Q: The target is an acylphosphatase from Alphaproteobacteria: MQAVRVRIFGQVQGVGYRQWVEVTARANGLTGWVRNRADGSVEAIFQGTVVQVQQIVADCRRGPISARVSHVESEEVSFDPALAASFVRLSTV

The starting binder is a nanobody: QVQLQESGGGLVQAGGSLRLSCAASGSDISDDIGGWYRQAPGKEREFVAAISGGGSTNYADSVKGRFTISRDNAKNTVYLQMNSLKPEDTAVYYCAVLRLSYEIRRYWGQGTQVTVSS

Folding the sequences together gives this model.
């Protein structure tokens, strides 16, 4: 099992990015959360198998059809079993 | 903030059952992740179970099939039903609430002792 935190930059808010992440994460059995940041970026935690986590991080470089992603930062973080029950969309911070 | 009060702990024979309750006050926890952890003497606190605001659950392998986490949002309360108890389940059980608002924060109860005798 792996956990990563990502920050997605570009034209990524107001284009259905969080909903796309939520749907994609749930479809692939990933847990964690996604939110908008006040700086215009999207932030997420993905938890799951190494293969599934690596795949969604790669998919974030495209995002939904309306997004224009310029850059994705990722870092490995500690797996949190309390977050392993669901994938949720959080409020903007 | 959120204050958590556990109850339902005690002494029980191996094979028995107990139900722990965690009543929250100070704010509504319906959208938060409820959880249970435990700590045996001389050991680190370990994860037992979690339940999301939407009712999805996750369990530690050591308790899967024997323990059930649930919630009653009308009572602002999280529960742990513990069946088929074993001596190795002896620990202080802690309720936790993980709030995923703009500041991600975990709140803890004070703990309740569960002792399983052979």
């Amino acid at each position: 099992m792996q956990a990563v935190r990502v920050r997605i930059f570009g034209q990524v808010q107001g284009v259905g990015y969080r909903q796309w992440v939520e749907v994609t994460a749930r479809a692939n059995g990933l847990t964690g959360w996604v939110r908008n940041r006040a700086d215009g970026s999207v932030e997420a935690i993905f938890q799951g198998t190494v293969v599934q986590v690596q795949q969604i991080v790669a998919d974030c470089r495209r995002g939904p059809i309306s997004a224009r992603v310029s850059h994705v930062e990722s870092e490995e973080v500690s797996f949190d079993p309390a977050l392993a029950a669901s994938f949720v969309r959080l409020s903007t911070v | 903030q959120v204050q958590l009060q556990e109850s339902g702990g005690g002494l029980v024979q191996a094979g028995g059952s107990l139900r722990l309750s965690c009543a929250a006050s100070g704010s509504d926890i319906s959208d938060d992740i409820g959880g249970w952890y435990r700590q045996a003497p001389g050991k680190e606190r370990e994860f037992v179970a979690a339940i999301s605001g939407g009712g999805s659950t996750n369990y530690a392998d050591s308790v899967k099939g024997r323990f059930t986490i649930s919630r009653d949002n009308a009572k602002n309360t999280v529960y742990l039903q513990m069946n088929s108890l074993k001596p190795e389940d002896t620990a202080v059980y802690y309720c936790a609430v993980l709030r995923l608002s703009y500041e991600i924060r975990r709140y803890w109860g004070q703990g309740t002792q569960v002792t399983v005798s052979s």

How does it sit?

A: Every structure and binding effect here is a computed estimate that experiments would have to confirm. Numbering runs sequentially along each chain, not by an antibody scheme.

The nanobody's Ile33, Phe47, Ala50, Ser56 and Leu98 gather around the target's Pro81 to Ala85 stretch, and its Asn58 hydrogen-bonds to the Pro81 backbone. In CDR3, Leu100 lies against target Leu83 and Leu90, Tyr102 against Val93 and Ile104 against Trp33, while Arg106 forms a salt bridge with Asp80. This design is the first reference, the best so far against which each mutant is compared.

Q: What does phenylalanine in place of both the binder's Ser56 and Thr57 do?

A: It is predicted to weaken binding. In CDR2, Phe56 adds target Ser86 to its Ala85 contact, while position 57 still only grazes Ala85. The rings may bury too little surface to be useful.

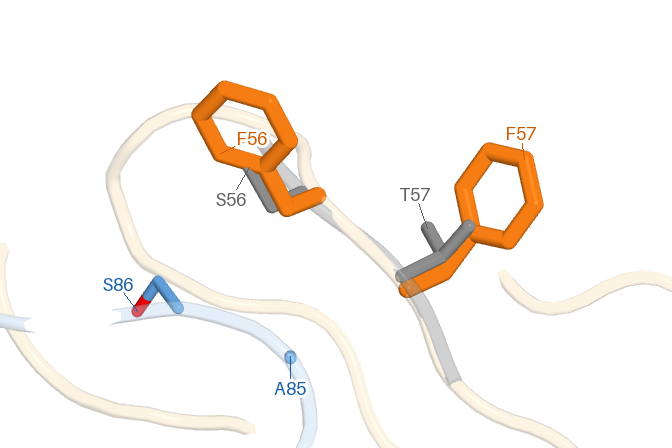
Phenylalanine in place of Ser56 and Thr57 near target Ala85 and Ser86, with old side chains gray, new ones orange and target residues blue. Here and below, any dashes link polar atoms that lie close in one sampled model; the text goes by what most predictions agree on, which may be fewer bonds.

Q: And asparagine in place of Ser52?

A: Predicted affinity rises, making this the reference. Serine only brushed target Ala85 and Ser86, whereas the longer amide hydrogen-bonds to Ser86, a likely source of the gain. The binder's Ser101 also picks up a backbone hydrogen bond to target Arg35.

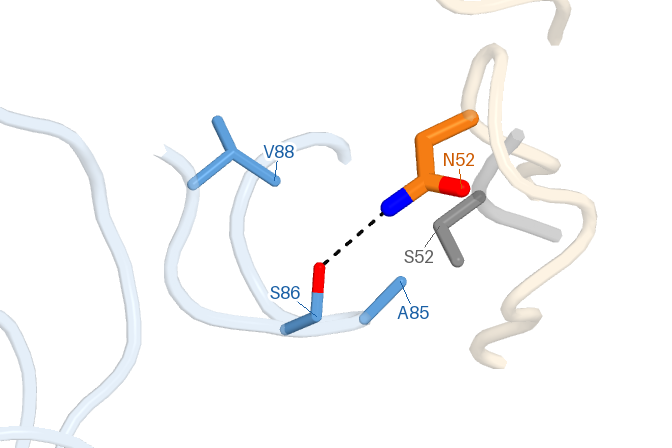
Asparagine in place of Ser52, with target Ala85, Ser86 and Val88.

Q: Serine in place of Gly53, with phenylalanine in place of Leu100?

A: The mutant comes out ahead in the prediction, and both mutations carry forward. Position 53 has no lasting contact either way. Phe100 meets target Trp33, Leu83 and Leu90, as leucine did, and may fill that hydrophobic patch better, though its share isn't isolated. The binder's Tyr102 shifts from Val93 to Arg37, and Ile104 gains Arg35.

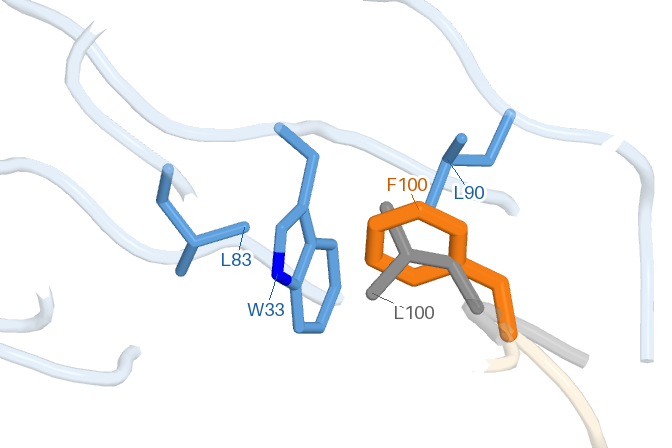
Phenylalanine in place of Leu100, with target Trp33, Leu83 and Leu90.

Q: Glycine in place of Ser56, with leucine in place of Phe100?

A: Predicted affinity falls. Gly56 hardly reaches target Ala85, and the binder's Asn58 stops packing there. Leu100 keeps the ring's partners, but the shifts just seen at Tyr102 and Ile104 reverse, suggesting that the ring helps position CDR3.

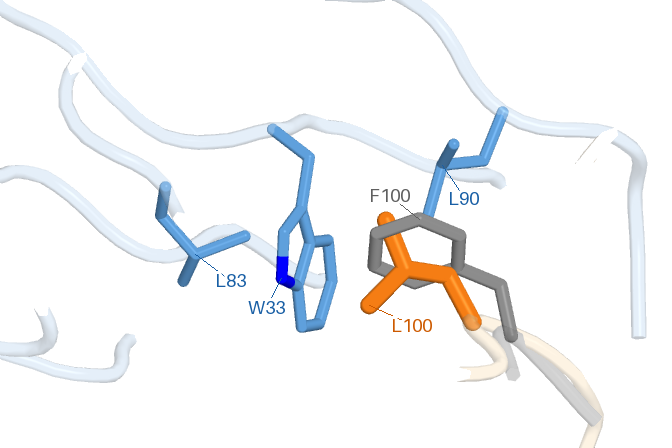
Leucine in place of Phe100, with target Trp33, Leu83 and Leu90.

Q: Tyrosine in place of both Ser56 and Arg106?

A: This is predicted to weaken binding greatly. Tyr56 adds target Ser86, but Tyr106 offers Asp80 only a neutral hydrogen bond instead of a salt bridge, and the binder's Tyr102 stops packing on Arg37. The lost charge pairing is a plausible cause.

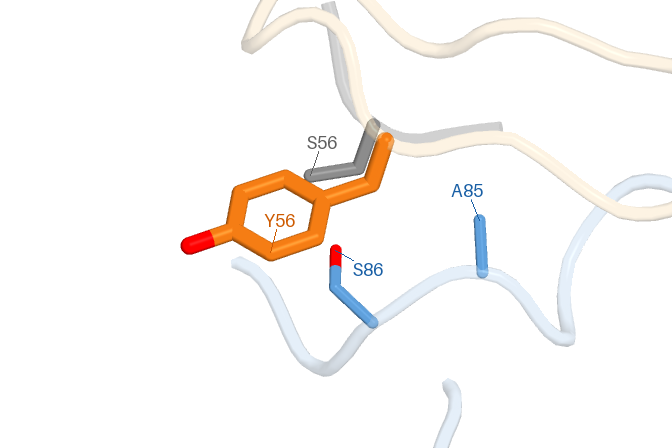
Tyrosine in place of Ser56, with target Ala85 and Ser86.

Q: Lysine in place of Ile33, with leucine in place of Ile104?

A: The mutant comes out far behind in the prediction, with no reliable pose to read contacts from. In the reference, Ile33 of CDR1 touches target Ala82, and Ile104 touches Trp33 and Arg35. A charge may sit poorly beside nonpolar Ala82, but either mutation could be responsible.

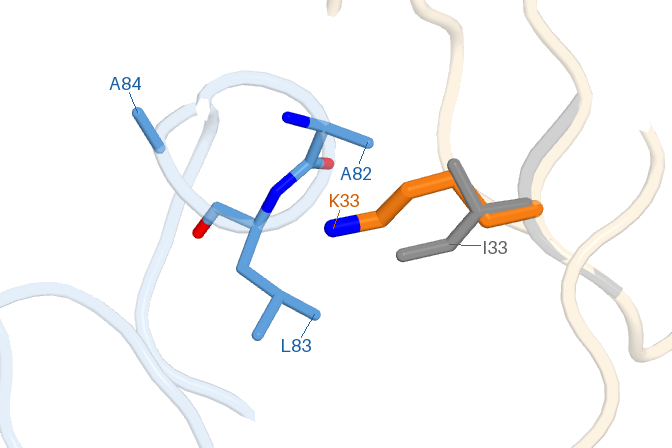
Lysine in place of Ile33, laid onto the reference pose, with target Ala82, Leu83 and Ala84.

Q: Threonine in place of Ala50, with proline in place of Ile104?

A: Predicted affinity decreases sharply. Thr50 still meets target Ala82, but Pro104 leaves Trp33 and only skims Arg5 and Arg35. The binder's Phe47 loses Ala82, and its Leu98 loses Leu83. Threonine may crowd its neighbors, or proline may distort CDR3.

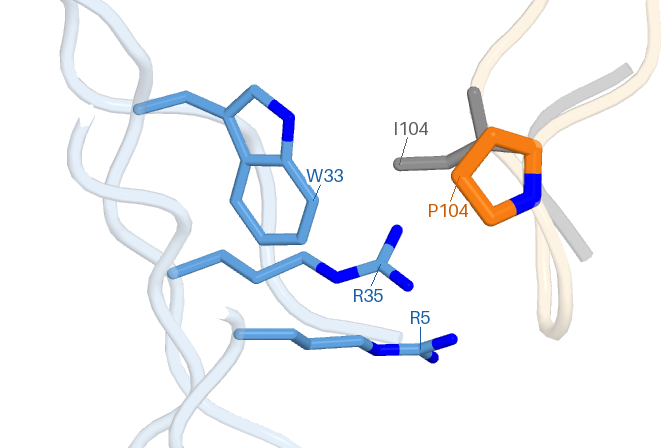
Proline in place of Ile104, with target Arg5, Trp33 and Arg35.

Q: Phenylalanine in place of Ala50, with alanine in place of Arg106?

A: Predicted affinity falls steeply, and the binder's placement is uncertain. A ring may not fit where a methyl group met target Ala82, and alanine cannot pair with Asp80.

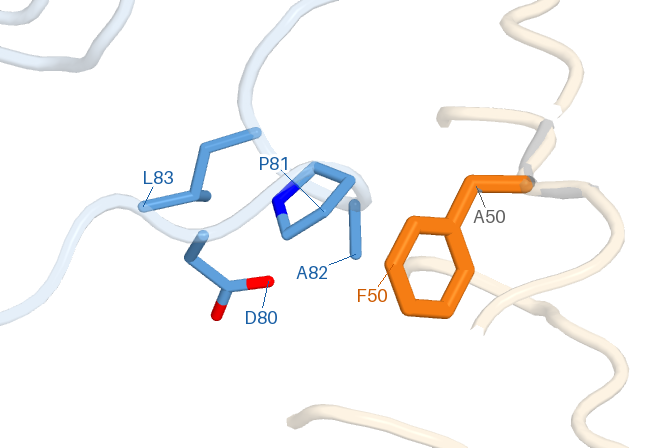
Phenylalanine in place of Ala50, laid onto the reference pose, with target Asp80, Pro81, Ala82 and Leu83.

Q: Tryptophan in place of Tyr102, with alanine in place of Ile104?

A: The pair is predicted to weaken binding. Tyr102 hydrogen-bonded to target Arg37 and, through its backbone, to Arg35; tryptophan merely brushes these and Val93. Ala104 appears too short to reach Trp33 and Arg35 as isoleucine did.

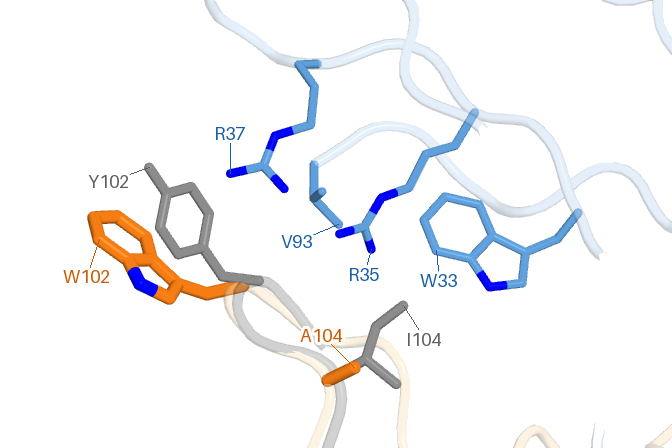
Tryptophan in place of Tyr102 and alanine in place of Ile104, with target Trp33, Arg35, Arg37 and Val93.

Q: Valine in place of Thr57?

A: Predicted affinity is essentially unchanged, so the reference stays. These similarly shaped side chains both just graze target Ala85, and the hydroxyl seems to matter little.

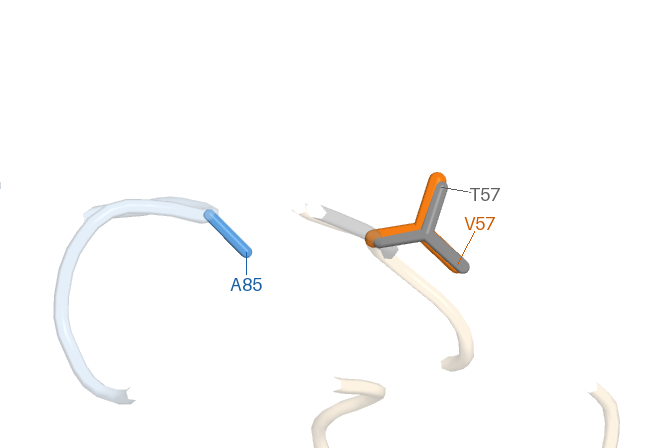
Valine in place of Thr57, with target Ala85.

Q: Glycine in place of Asn58?

A: Predicted affinity decreases greatly. The hydrogen bond to the target's Pro81 backbone disappears, along with packing on Ala84 and Ala85, although the binder's Tyr102 regains Val93. As a lone mutation, it marks Asn58 as a likely anchor.

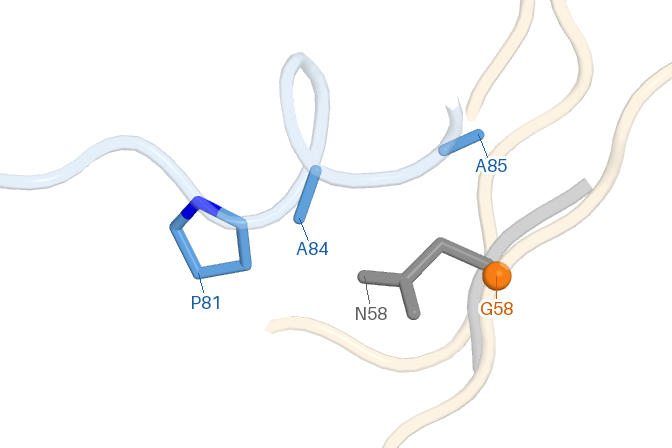
Glycine in place of Asn58, with target Pro81, Ala84 and Ala85.

Q: Lysine in place of Arg106?

A: It comes out behind in the prediction. The salt bridge with target Asp80 survives, so the contacts don't explain the drop. Arginine's flat, branched tip may engage the carboxylate better.

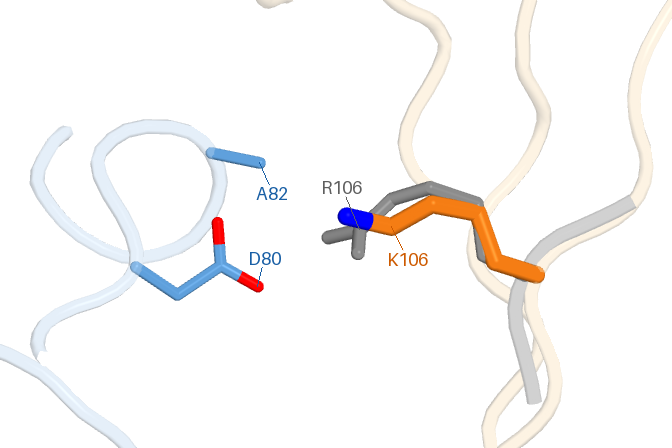
Lysine in place of Arg106, with target Asp80 and Ala82.

Q: Threonine in place of Ser101, with valine in place of Tyr102?

A: Together they are predicted to strengthen binding, and this mutant becomes the reference. Both positions keep their backbone hydrogen bonds to target Arg35, while Val102 gives up Arg37 and settles against Val93. Beta-branched residues favor an extended backbone, which may suit pairing with this target strand.

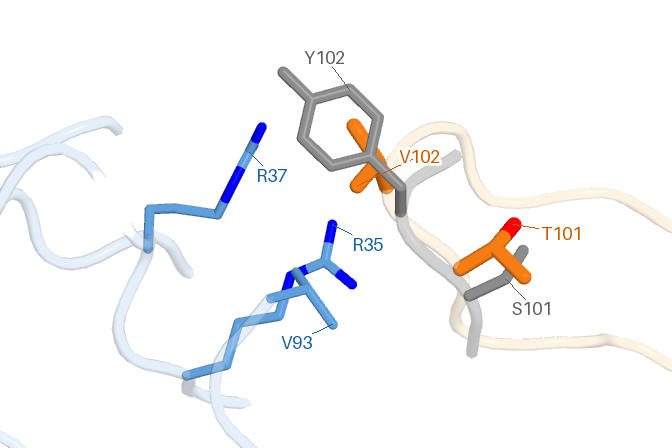
Threonine in place of Ser101 and valine in place of Tyr102, with target Arg35, Arg37 and Val93.

Q: Glycine in place of Ser56, with tyrosine in place of Arg106?

A: Predicted affinity falls a long way. Ser56 now has only faint contacts to lose, with target Ala85 and Ser86. Tyr106 again trades the Asp80 salt bridge for a hydrogen bond, probably the costlier change, and the binder's Ile104 loses Arg35.

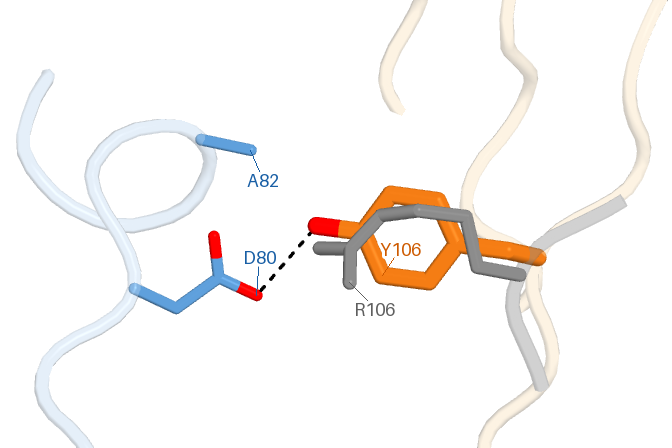
Tyrosine in place of Arg106, with target Asp80 and Ala82.

Q: Tyrosine in place of Phe100?

A: Predicted affinity decreases. The ring still lies against target Trp33, Leu83 and Leu90, so the contacts offer no explanation. The added hydroxyl may be unwelcome in such nonpolar surroundings.

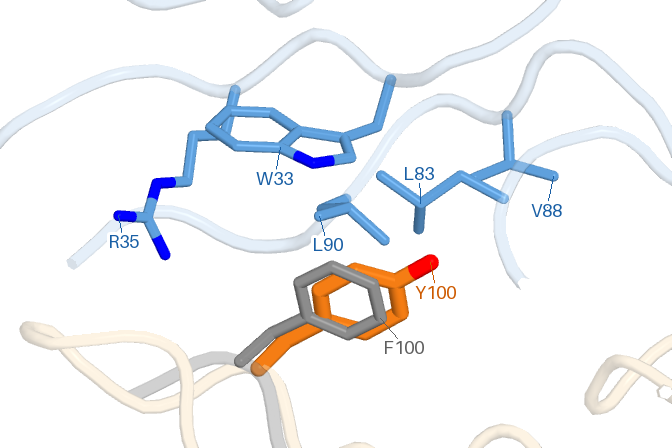
Tyrosine in place of Phe100, with target Trp33, Arg35, Leu83, Val88 and Leu90.

Q: Leucine in place of Phe100, with isoleucine in place of Thr101?

A: This mutant comes out well behind in the prediction. Leu100 keeps target Leu83 and Leu90 but loses Trp33. Ile101 no longer makes the backbone hydrogen bond to Arg35, and the binder's Ile104 loses Arg35 too. Beta branching alone seems insufficient at 101.

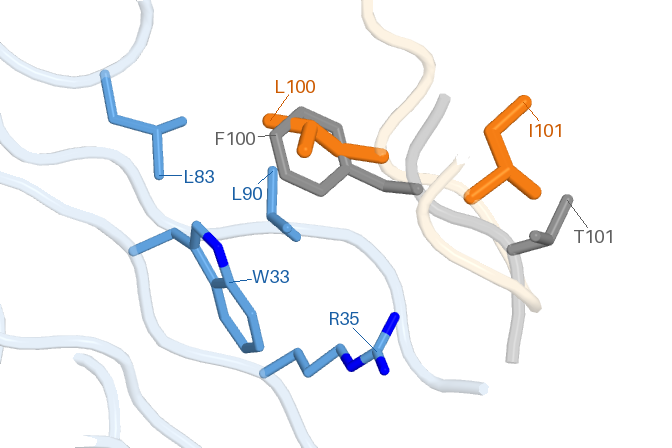
Leucine in place of Phe100 and isoleucine in place of Thr101, with target Trp33, Arg35, Leu83 and Leu90.

Q: Alanine in place of Ile33, with arginine in place of Phe100?

A: The combination is predicted to weaken binding severely, and no dependable pose emerges. Alanine offers target Ala82 less surface, and arginine would bring a charge to the patch of Trp33, Leu83 and Leu90. Either could matter.

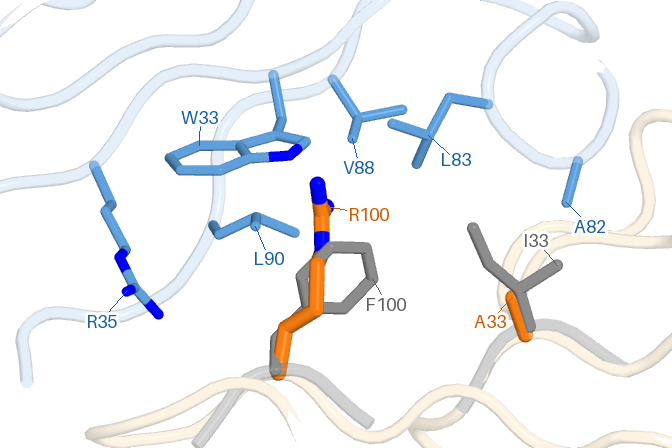
Alanine in place of Ile33 and arginine in place of Phe100, laid onto the reference pose, with target Trp33, Arg35, Ala82, Leu83, Val88 and Leu90.

Q: Tryptophan in place of Ile33, with isoleucine in place of Asn58?

A: Predicted affinity falls sharply. The new tryptophan reaches target Leu83 and Val88 instead of Ala82, apparently displacing the binder's Leu98 and Phe100 from Leu83, though Phe100 gains a backbone hydrogen bond to Arg35. Ile58 still packs on Ala84 and Ala85 but cannot hydrogen-bond to Pro81.

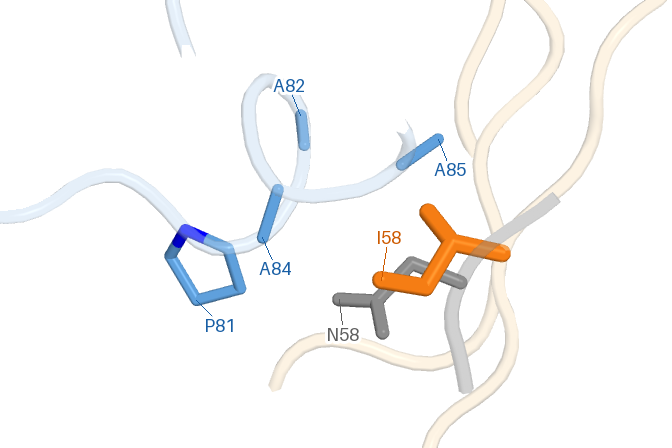
Isoleucine in place of Asn58, with target Pro81, Ala82, Ala84 and Ala85.

Q: Valine in place of Asn58, with leucine in place of Phe100?

A: The mutant comes out behind in the prediction. Val58 keeps target Ala84 and Ala85 without the Pro81 hydrogen bond. Leu100 packs only on Leu90 and gains a backbone hydrogen bond to Arg35, while the binder's Val102 and Ile104 lose their hold on Arg35. Both mutations may contribute.

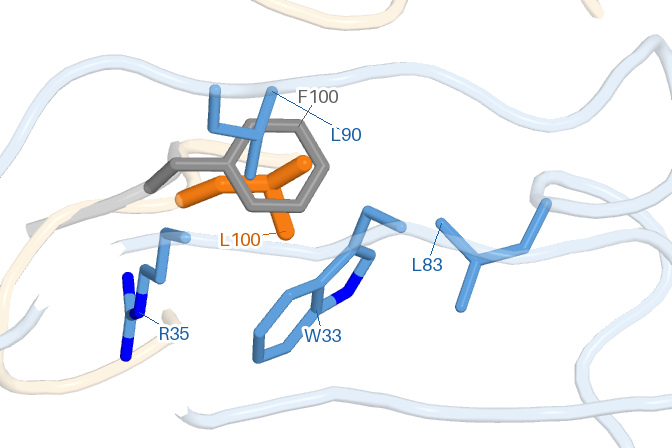
Leucine in place of Phe100, with target Trp33, Arg35, Leu83 and Leu90.

Q: Which design is best overall?

A: The one carrying Asn52, Ser53, Phe100, Thr101 and Val102. It comes out far ahead of the start in the prediction, with a confidently modelled interface.

Its sequence is: QVQLQESGGGLVQAGGSLRLSCAASGSDISDDIGGWYRQAPGKEREFVAAINSGGSTNYADSVKGRFTISRDNAKNTVYLQMNSLKPEDTAVYYCAVLRFTVEIRRYWGQGTQVTVSS

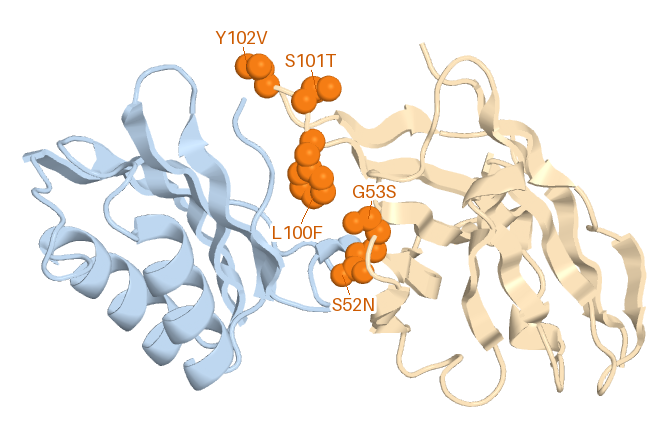
The whole final complex, with the target pale blue, the binder pale orange and side chains that differ from the start as orange spheres.

Q: What does this target want from a binder?

A: Around target Pro81 to Leu83, the predictions favor nonpolar packing from the binder's Ile33, Phe47, Leu98 and small Ala50. They favor amides at binder positions 52 and 58, hydrogen-bonding to Ser86 and the Pro81 backbone, and arginine at 106 opposite Asp80.

Phenylalanine is preferred at 100, against target Trp33, Leu83 and Leu90. Thr101 and Val102, favored as a pair, make backbone hydrogen bonds to Arg35, and Ile104 covers Trp33 and Arg35. Position 57 accepts threonine or valine.

On single mutations, the predictions argue against glycine at 58, tyrosine at 100 and lysine at 106. Less certainly, since these came in pairs, they disfavor charge at 33 or 100, extra bulk at 33, 50 or 56, a shorter side chain at 104 and a neutral one at 106.